User: A phenylalanine on a helix of enolase-phosphatase E1, from Lachancea thermotolerans, sits among the side chains of a 92-residue minibinder. What does this site want from a binder?

Target sequence: MAYAAVLLDIEGTVCPISFVKESLFPFFLKQVDTLCSSQDLQVQRLLTQFQVDDVAGHIRSLVARDVKDPILKQLQGLVWENGYKDGQIKAPVYDDAIKFIKNSDVPVYIYSSGSVKAQKLLFQYVESRSNTLDLRPFIKGYFDINTSGVKTQSESYARIANNVGIKPNGVLFISDNPFELDAAKITGMQTMLAVRPGNSEVRDALKYNPVTNFDDL

Starting binder: ELEAEQELFRELLEEELEENADDPEFQEFMRNLLETLDGNGDALWEYLFSPDPDLDETFDQLARSFGYDYGEVVEGMRREFEELFERVRERQ

Predicted structure:
Amino acid sequence: MAYAAVLLDIEGTVCPISFVKESLFPFFLKQVDTLCSSQDLQVQRLLTQFQVDDVAGHIRSLVARDVKDPILKQLQGLVWENGYKDGQIKAPVYDDAIKFIKNSDVPVYIYSSGSVKAQKLLFQYVESRSNTLDLRPFIKGYFDINTSGVKTQSESYARIANNVGIKPNGVLFISDNPFELDAAKITGMQTMLAVRPGNSEVRDALKYNPVTNFDDL
Amino acid sequence: ELEAEQELFRELLEEELEENADDPEFQEFMRNLLETLDGNGDALWEYLFSPDPDLDETFDQLARSFGYDYGEVVEGMRREFEELFERVRERQ
Repeated sequence: MAYAAVLLDIEGTVCPISFVKESLFPFFLKQVDTLCSSQDLQVQRLLTQFQVDDVAGHIRSLVARDVKDPILKQLQGLVWENGYKDGQIKAPVYDDAIKFIKNSDVPVYIYSSGSVKAQKLLFQYVESRSNTLDLRPFIKGYFDINTSGVKTQSESYARIANNVGIKPNGVLFISDNPFELDAAKITGMQTMLAVRPGNSEVRDALKYNPVTNFDDL
Repeated sequence: ELEAEQELFRELLEEELEENADDPEFQEFMRNLLETLDGNGDALWEYLFSPDPDLDETFDQLARSFGYDYGEVVEGMRREFEELFERVRERQ
């Protein structure tokens, strides 16, 4: 079936599922002491909002517990942005996904539980050989929980289809998560299951139209 | 049968939400869970109440979709998730 747009998940689909846990969070934790000693006014304003005596300890506790703290998220965004800009972090987007995104004849959109800002940073600093590649010119739009809702709710996908102006059956959604694929399919979207190194096994994966790369899309 | 399991699950979840009223992460997670279970017809409900569901893997996939990666908060939610389904099964 032909499609008029592609909607892509990030983790486990275009990028190793391990990137956040094994690269982004360890990098942030290495920067906590530097962050807390920063004279940058924006950083200091955020740090004082915690209203605690041991800010570094508090930040480390929030990260270790995976607490979705708005102040922590803003600090992580600043640290990751600098890490990307300095070349210390490069997004490990799979080569076949890079090729697909750059050469797609239809609009490519992103839908992730990570914020739109984090998604844009990731696609701005994609690892390509020894350098970085900016994929943002090839991506038409970005969606997150705030723009569209939780990824396991069919209403989220209906909102996305409406926002992009394409009937659901003209959108191909690719994800490593069967519950997200189920939700998208309820709206009539076409779906494919991404099978990448490190992804969890999916029961009855064959019914989800599995792909291991994007070469034949 | 499935309707009875769904209703008991909702009753038990409501009790847990009241007992954890001071825990906004728990409130958000469990609200997202119920919306997911109700928003996709009966298929997810049927799977989770089937004879041998993989609750750990289901939880992992749901938690990632809700924006959680790992940590003590996530593990506490995993325990509550699994206990709710086990409590419904025990009362059947």

Expert: That is the target's F179, which meets binder helices 3 and 4. Every structure and outcome here is a model's prediction, not an experimental result. Each variant is compared with the template, meaning the best design so far.

User: Binder L62, in helix 4, rests against target F179. Should the L62->V variant bind worse than the template?

Expert: Yes, it is predicted to bind far worse. No reliable bound arrangement emerges, so the valine's contacts are unknown. Valine is shorter and less comfortable in a helix, so it may fail to fill the space beside F179.

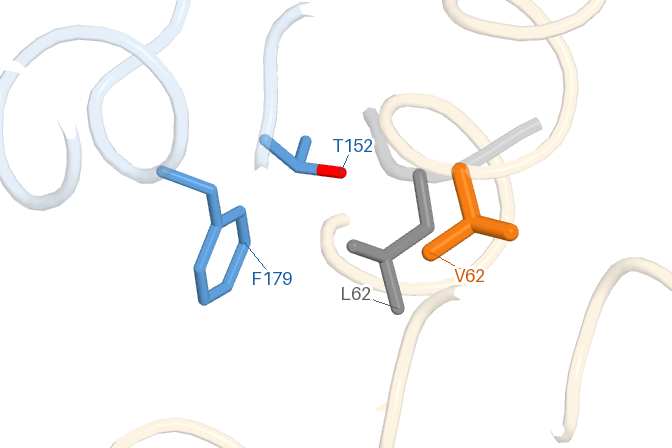
L62->V near target T152 and F179, with the old side chain gray, the new one orange and target residues blue. Throughout, dashed lines are the polar contacts of just the one model drawn; the description keeps to bonds found in a majority of the models.

User: Binder Y70, in a loop, touches target K21 and F25, and its backbone hydrogen-bonds to target D66. Imagine a variant differing only by Y70->D. How would its affinity compare?

Expert: Predicted affinity is roughly unchanged, and the template stays. The aspartate trades those contacts for a salt bridge with K21, while binder V74 comes against target D66. The gains may offset the losses.

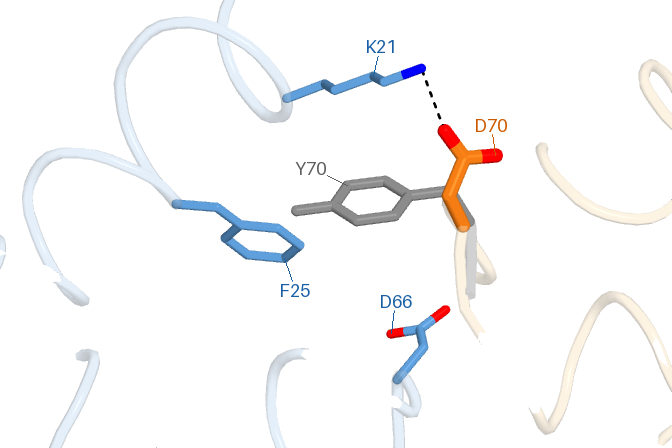
Y70->D with target K21, F25 and D66.

User: Binder R64, in helix 4, lies against target I17 and forms a salt bridge with target D176. What would you expect R64->W to do to binding, if anything?

Expert: It is expected to weaken it greatly, and the variant cannot be placed with confidence. Tryptophan has no charge to pair with D176, and its rigid rings probably fit poorly where a flexible chain lay.

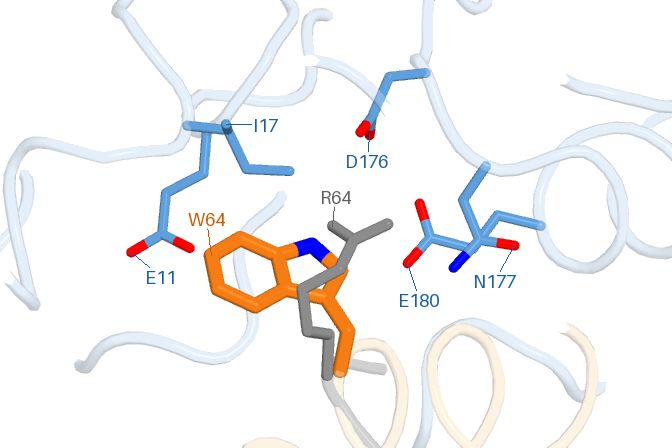
R64->W laid onto the template's pose, with target I17, D176 and N177.

User: Y70->F removes the hydroxyl from the binder ring that touches target K21 and F25. Does it make the association less stable?

Expert: No, computed stability is about the same, and the change is not kept. Phenylalanine retains the ring contacts and the backbone bond to target D66, suggesting that the hydroxyl adds little.

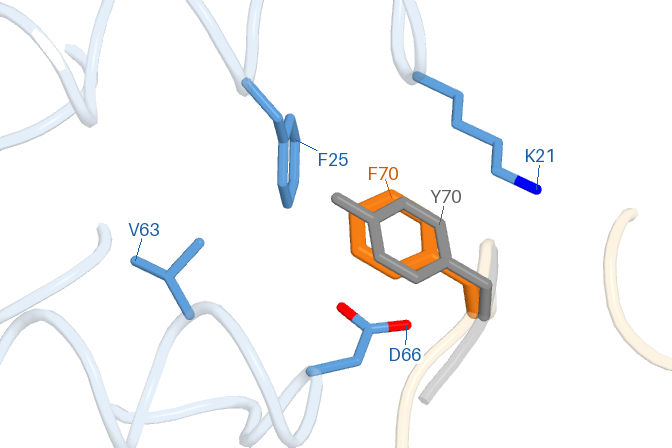
Y70->F with target K21, F25, V63 and D66.

User: Binder F66, in helix 4, nestles against target V150 and T152, with a backbone hydrogen bond to target K68. True or false: F66->Y strengthens binding.

Expert: False; predicted binding gets far weaker, with no dependable model of the complex. The only addition is a hydroxyl, so the ring's tip may lie where there is neither room nor a partner for it.

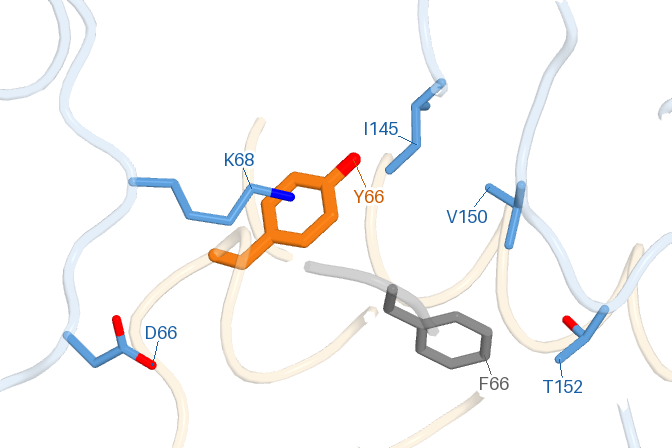
F66->Y laid onto the template's pose, with target K68, I145, V150 and T152.

User: R64->M replaces the binder arginine that meets target I17 and D176. Should this variant bind worse than the template?

Expert: Yes, it is predicted to bind worse. Methionine still touches I17, and binder V74 gains contact with target D66, but the salt bridge is gone. Together with the tryptophan result, this suggests that a slender chain preserves the fit while the positive charge adds something more.

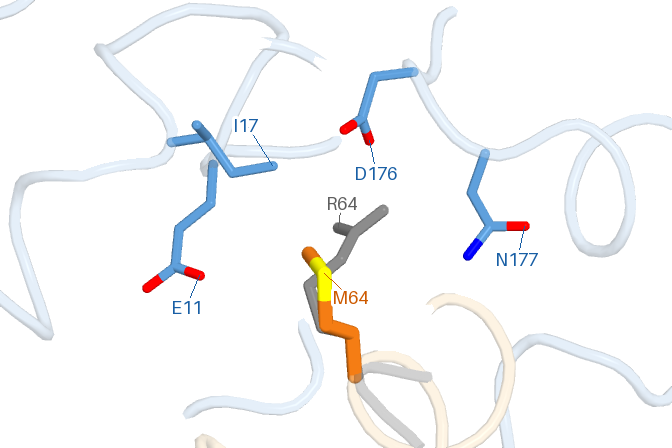
R64->M with target E11, I17, D176 and N177.

User: Imagine that the only change is L62->W, at the binder leucine lying on target F179. How would affinity compare?

Expert: Modelled affinity is far lower. Tryptophan still reaches F179, but binder E25 loses its hydrogen bond to the backbone of target K68. The extra bulk may shift the binder. Since valine also fares badly, the position seems to need leucine's size and shape.

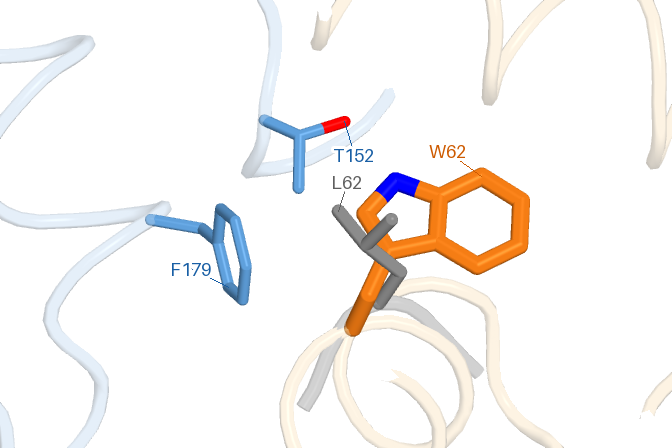
L62->W with target T152 and F179.

User: Binder E35, in helix 2, hydrogen-bonds to target Q153. What do you expect E35->Y to do to binding strength?

Expert: Probably weaken it, according to the prediction. Tyrosine leans on Q153 and hydrogen-bonds to target E155, and binder E57 settles against target S200. The original bond may be worth more than these, though the contacts do not clearly explain the loss.

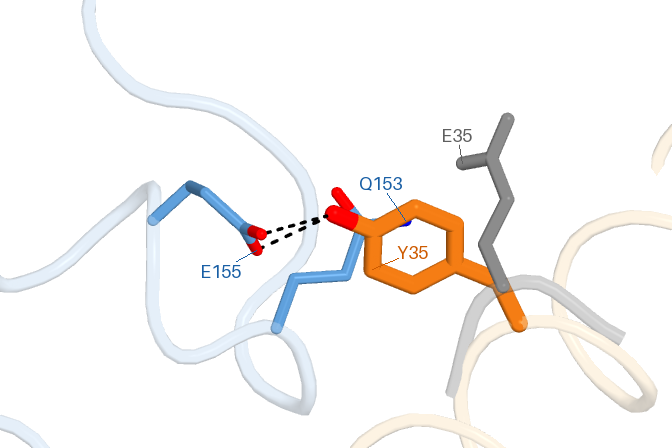
E35->Y with target Q153 and E155.

User: F66->D puts aspartate in place of the binder ring beside target V150 and T152. Does the association become less stable?

Expert: Yes, it is computed to be much less stable, and no convincing pose is found. A short, charged side chain probably leaves the nonpolar contact unfilled and is costly to draw out of water.

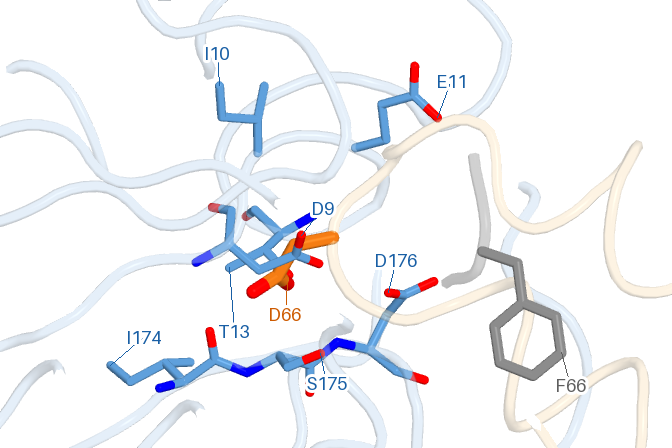
F66->D laid onto the template's pose, with target D9, E11 and D176.

User: Binder N40, in helix 2, hydrogen-bonds to the backbone of target T152 and touches target A183 and I186. True or false: N40->L strengthens binding.

Expert: True, predicted binding improves, and this variant becomes the template. Leucine lies against target F179, D182 and A183, while binder E57 rests on target S200. Extending the nonpolar cover around F179 apparently outweighs the lost hydrogen bond.

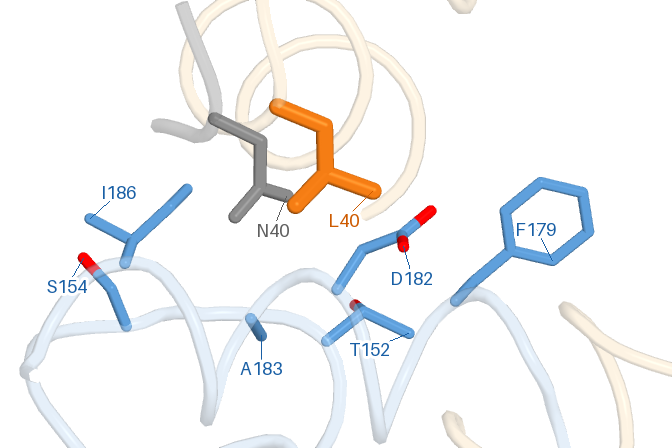
N40->L with target T152, F179, D182, A183 and I186.

User: Binder G67, in the loop after helix 4, only grazes target K68, S113 and I145. Should G67->T bind worse than the new template?

Expert: Yes, far worse in the prediction, which leaves its placement uncertain. Glycine may be needed for a tight approach to the target, or for a backbone turn that other residues resist.

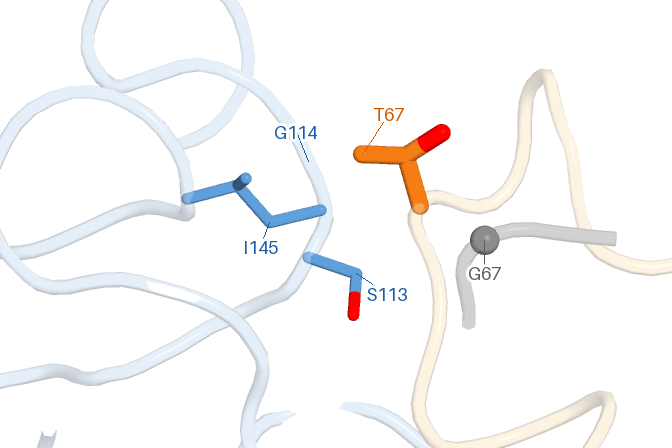
G67->T with target S113, G114 and I145.

User: Binder E82, in helix 5, has no lasting contact with the target. Imagine changing only E82->K. How would affinity compare?

Expert: Predicted affinity is higher, so the template now carries both L40 and K82. The lysine makes no lasting contact either, and binder E57 stops resting on target S200. The contacts do not explain the gain. One possibility is that making this very acidic binder less negative helps at a distance.

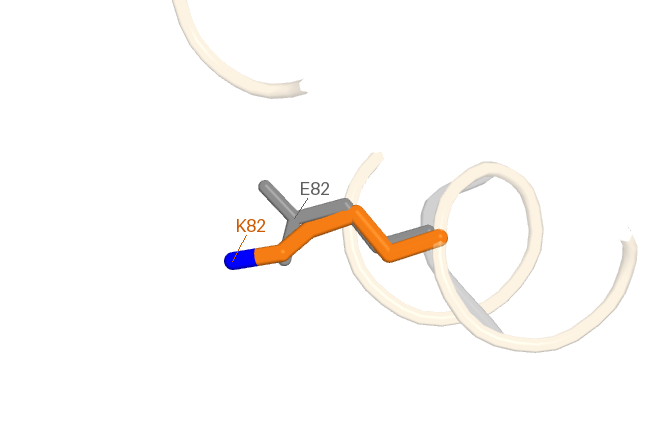
E82->K, with no target residue near enough to draw.

User: In this template, binder Y70 touches target K21. What would you expect from Y70->E, if anything?

Expert: Probably nothing; modelled binding is about the same, and tyrosine stays. Glutamate lies along K21 and forms a salt bridge with it. As with aspartate, charge pairing seems a fair substitute for the ring.

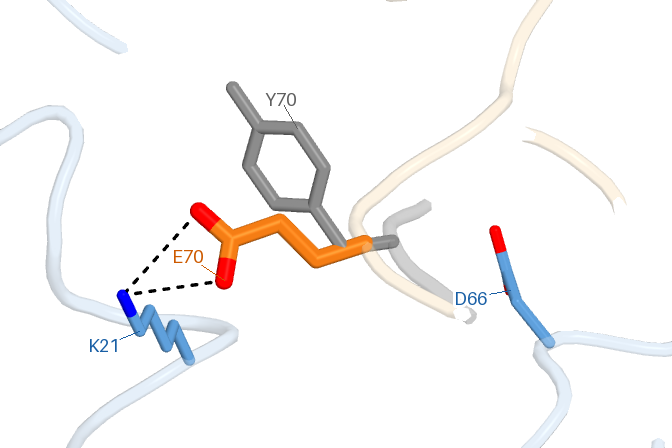
Y70->E with target K21 and D66.

User: Binder F66 still sits against target V150 and T152. Does F66->H make the association less stable?

Expert: Yes, it is predicted to be less stable. Histidine keeps V150 but loses T152, although binder Q61 gains packing against target N177. A smaller, more polar ring seems only a partial substitute. Every replacement tried here adds polarity and loses ground.

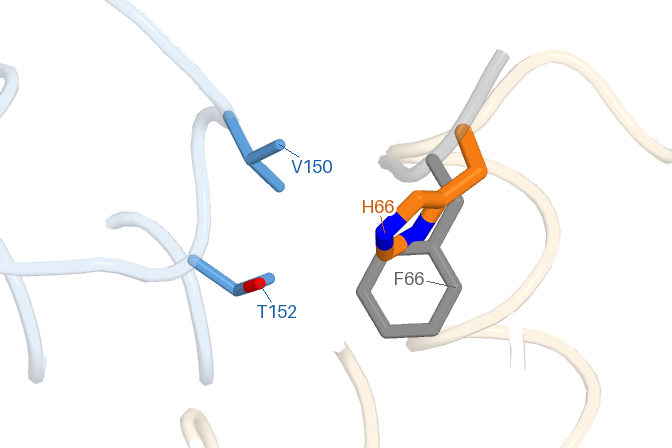
F66->H with target V150 and T152.

User: Binder G67 now lightly brushes target K68 and S113. True or false: G67->P strengthens binding.

Expert: False; computed binding is far weaker, and the variant has no trustworthy docked position. Proline, like threonine, adds bulk and restricts the backbone, so either crowding or a disturbed turn could be responsible.

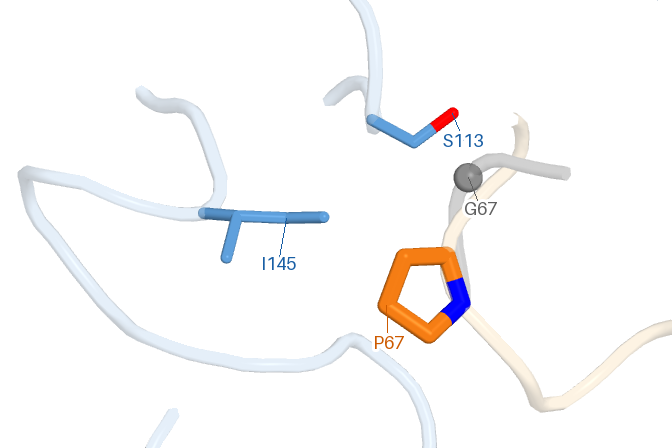
G67->P laid onto the template's pose, with target S113 and I145.

User: Binder S65, in helix 4, hydrogen-bonds to target N177 and E180 and sits snugly against the latter. Should S65->Q bind worse than the template?

Expert: Yes, it is expected to bind far worse, with no well-defined complex. Glutamine can also make hydrogen bonds, but it is probably too long for a spot where serine already reaches its partners.

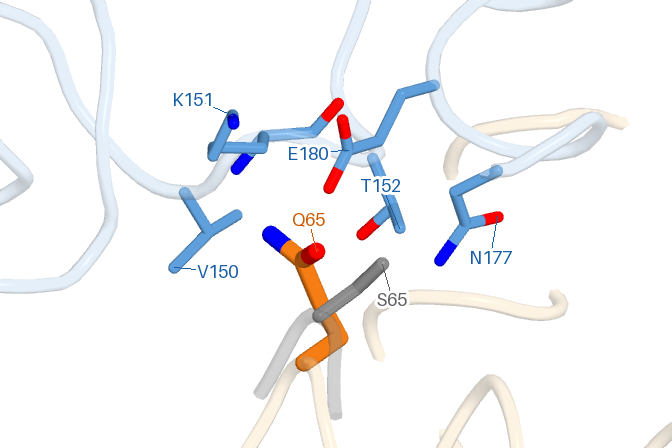
S65->Q with target T152, N177 and E180.

User: Binder E25, in helix 2, lies against target K68 in this template. Imagine a variant with just E25->L. How would its affinity compare?

Expert: Predicted affinity is comparable, so glutamate stays. Leucine loses the K68 contact and only skims target V67, which suggests that this side chain contributes little.

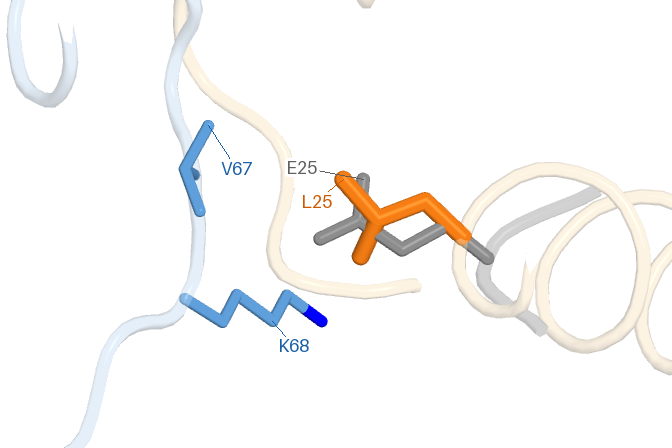
E25->L with target V67 and K68.

User: Binder Q61, in helix 4, touches target P178 and F179, and its backbone hydrogen-bonds to target N177. What would you expect Q61->Y to do to binding?

Expert: It is predicted to strengthen it, and the change is kept. Tyrosine preserves those contacts and also presses against N177. Elsewhere, binder R64 gains a backbone hydrogen bond to target S113, while binder D69 comes near the like-charged target E11. The broad ring probably covers the surface from N177 to F179 better than glutamine does.

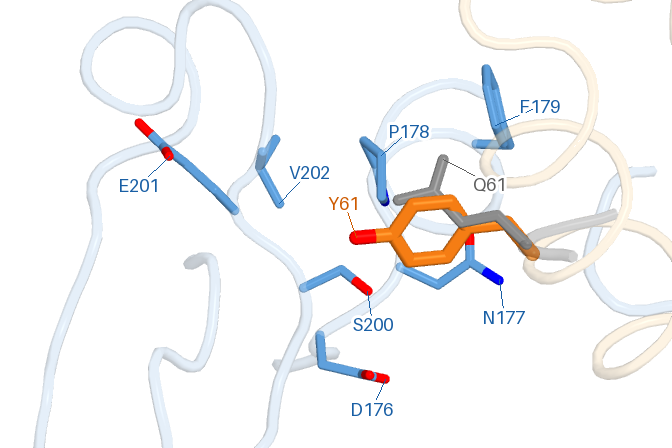
Q61->Y with target N177, P178 and F179.

User: Which design is best overall?

Expert: The one combining N40->L, E82->K and Q61->Y. It is predicted to bind far better than the starting binder, and its interface is modelled with confidence.

Final sequence: ELEAEQELFRELLEEELEENADDPEFQEFMRNLLETLDGLGDALWEYLFSPDPDLDETFDYLARSFGYDYGEVVEGMRREFKELFERVRERQ

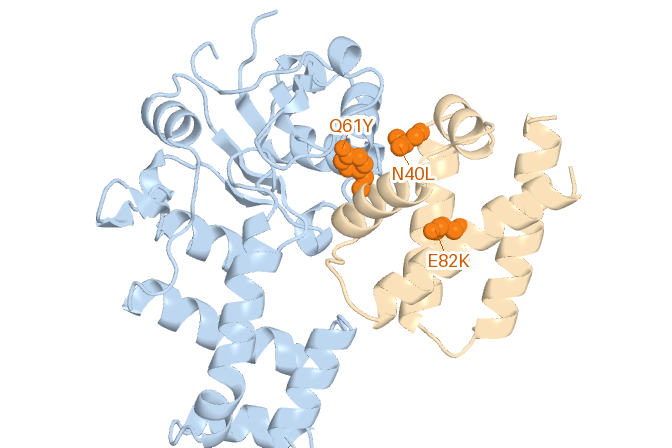
The whole final complex, with the target pale blue, the binder pale orange and side chains that differ from the start as orange spheres.

User: So what does this target want from a binder?

Expert: The predictions favor close, largely nonpolar cover around target F179, supplied by binder L40, L44, T58, Y61 and L62. Leucine at 40 and tyrosine at 61 each improve the design, while 62 prefers leucine to both the smaller valine and the larger tryptophan. Positions 44 and 58 are untested.

Along the rest of binder helix 4 and into the loop, they favor a long, positive side chain at 64 to pair with target D176, a small hydrogen-bonding serine at 65 for target N177 and E180, phenylalanine at 66 against target V150, and glycine at 67. In helix 2, glutamate at 35 does better than tyrosine opposite target Q153. Lysine is favored over glutamate at binder position 82, for uncertain reasons, while 25 and 70 tolerate the changes tried.

The changes to avoid in the binder, by these predictions, are resizing L62, removing the charge of R64, lengthening S65, adding polarity at F66 and giving G67 a side chain.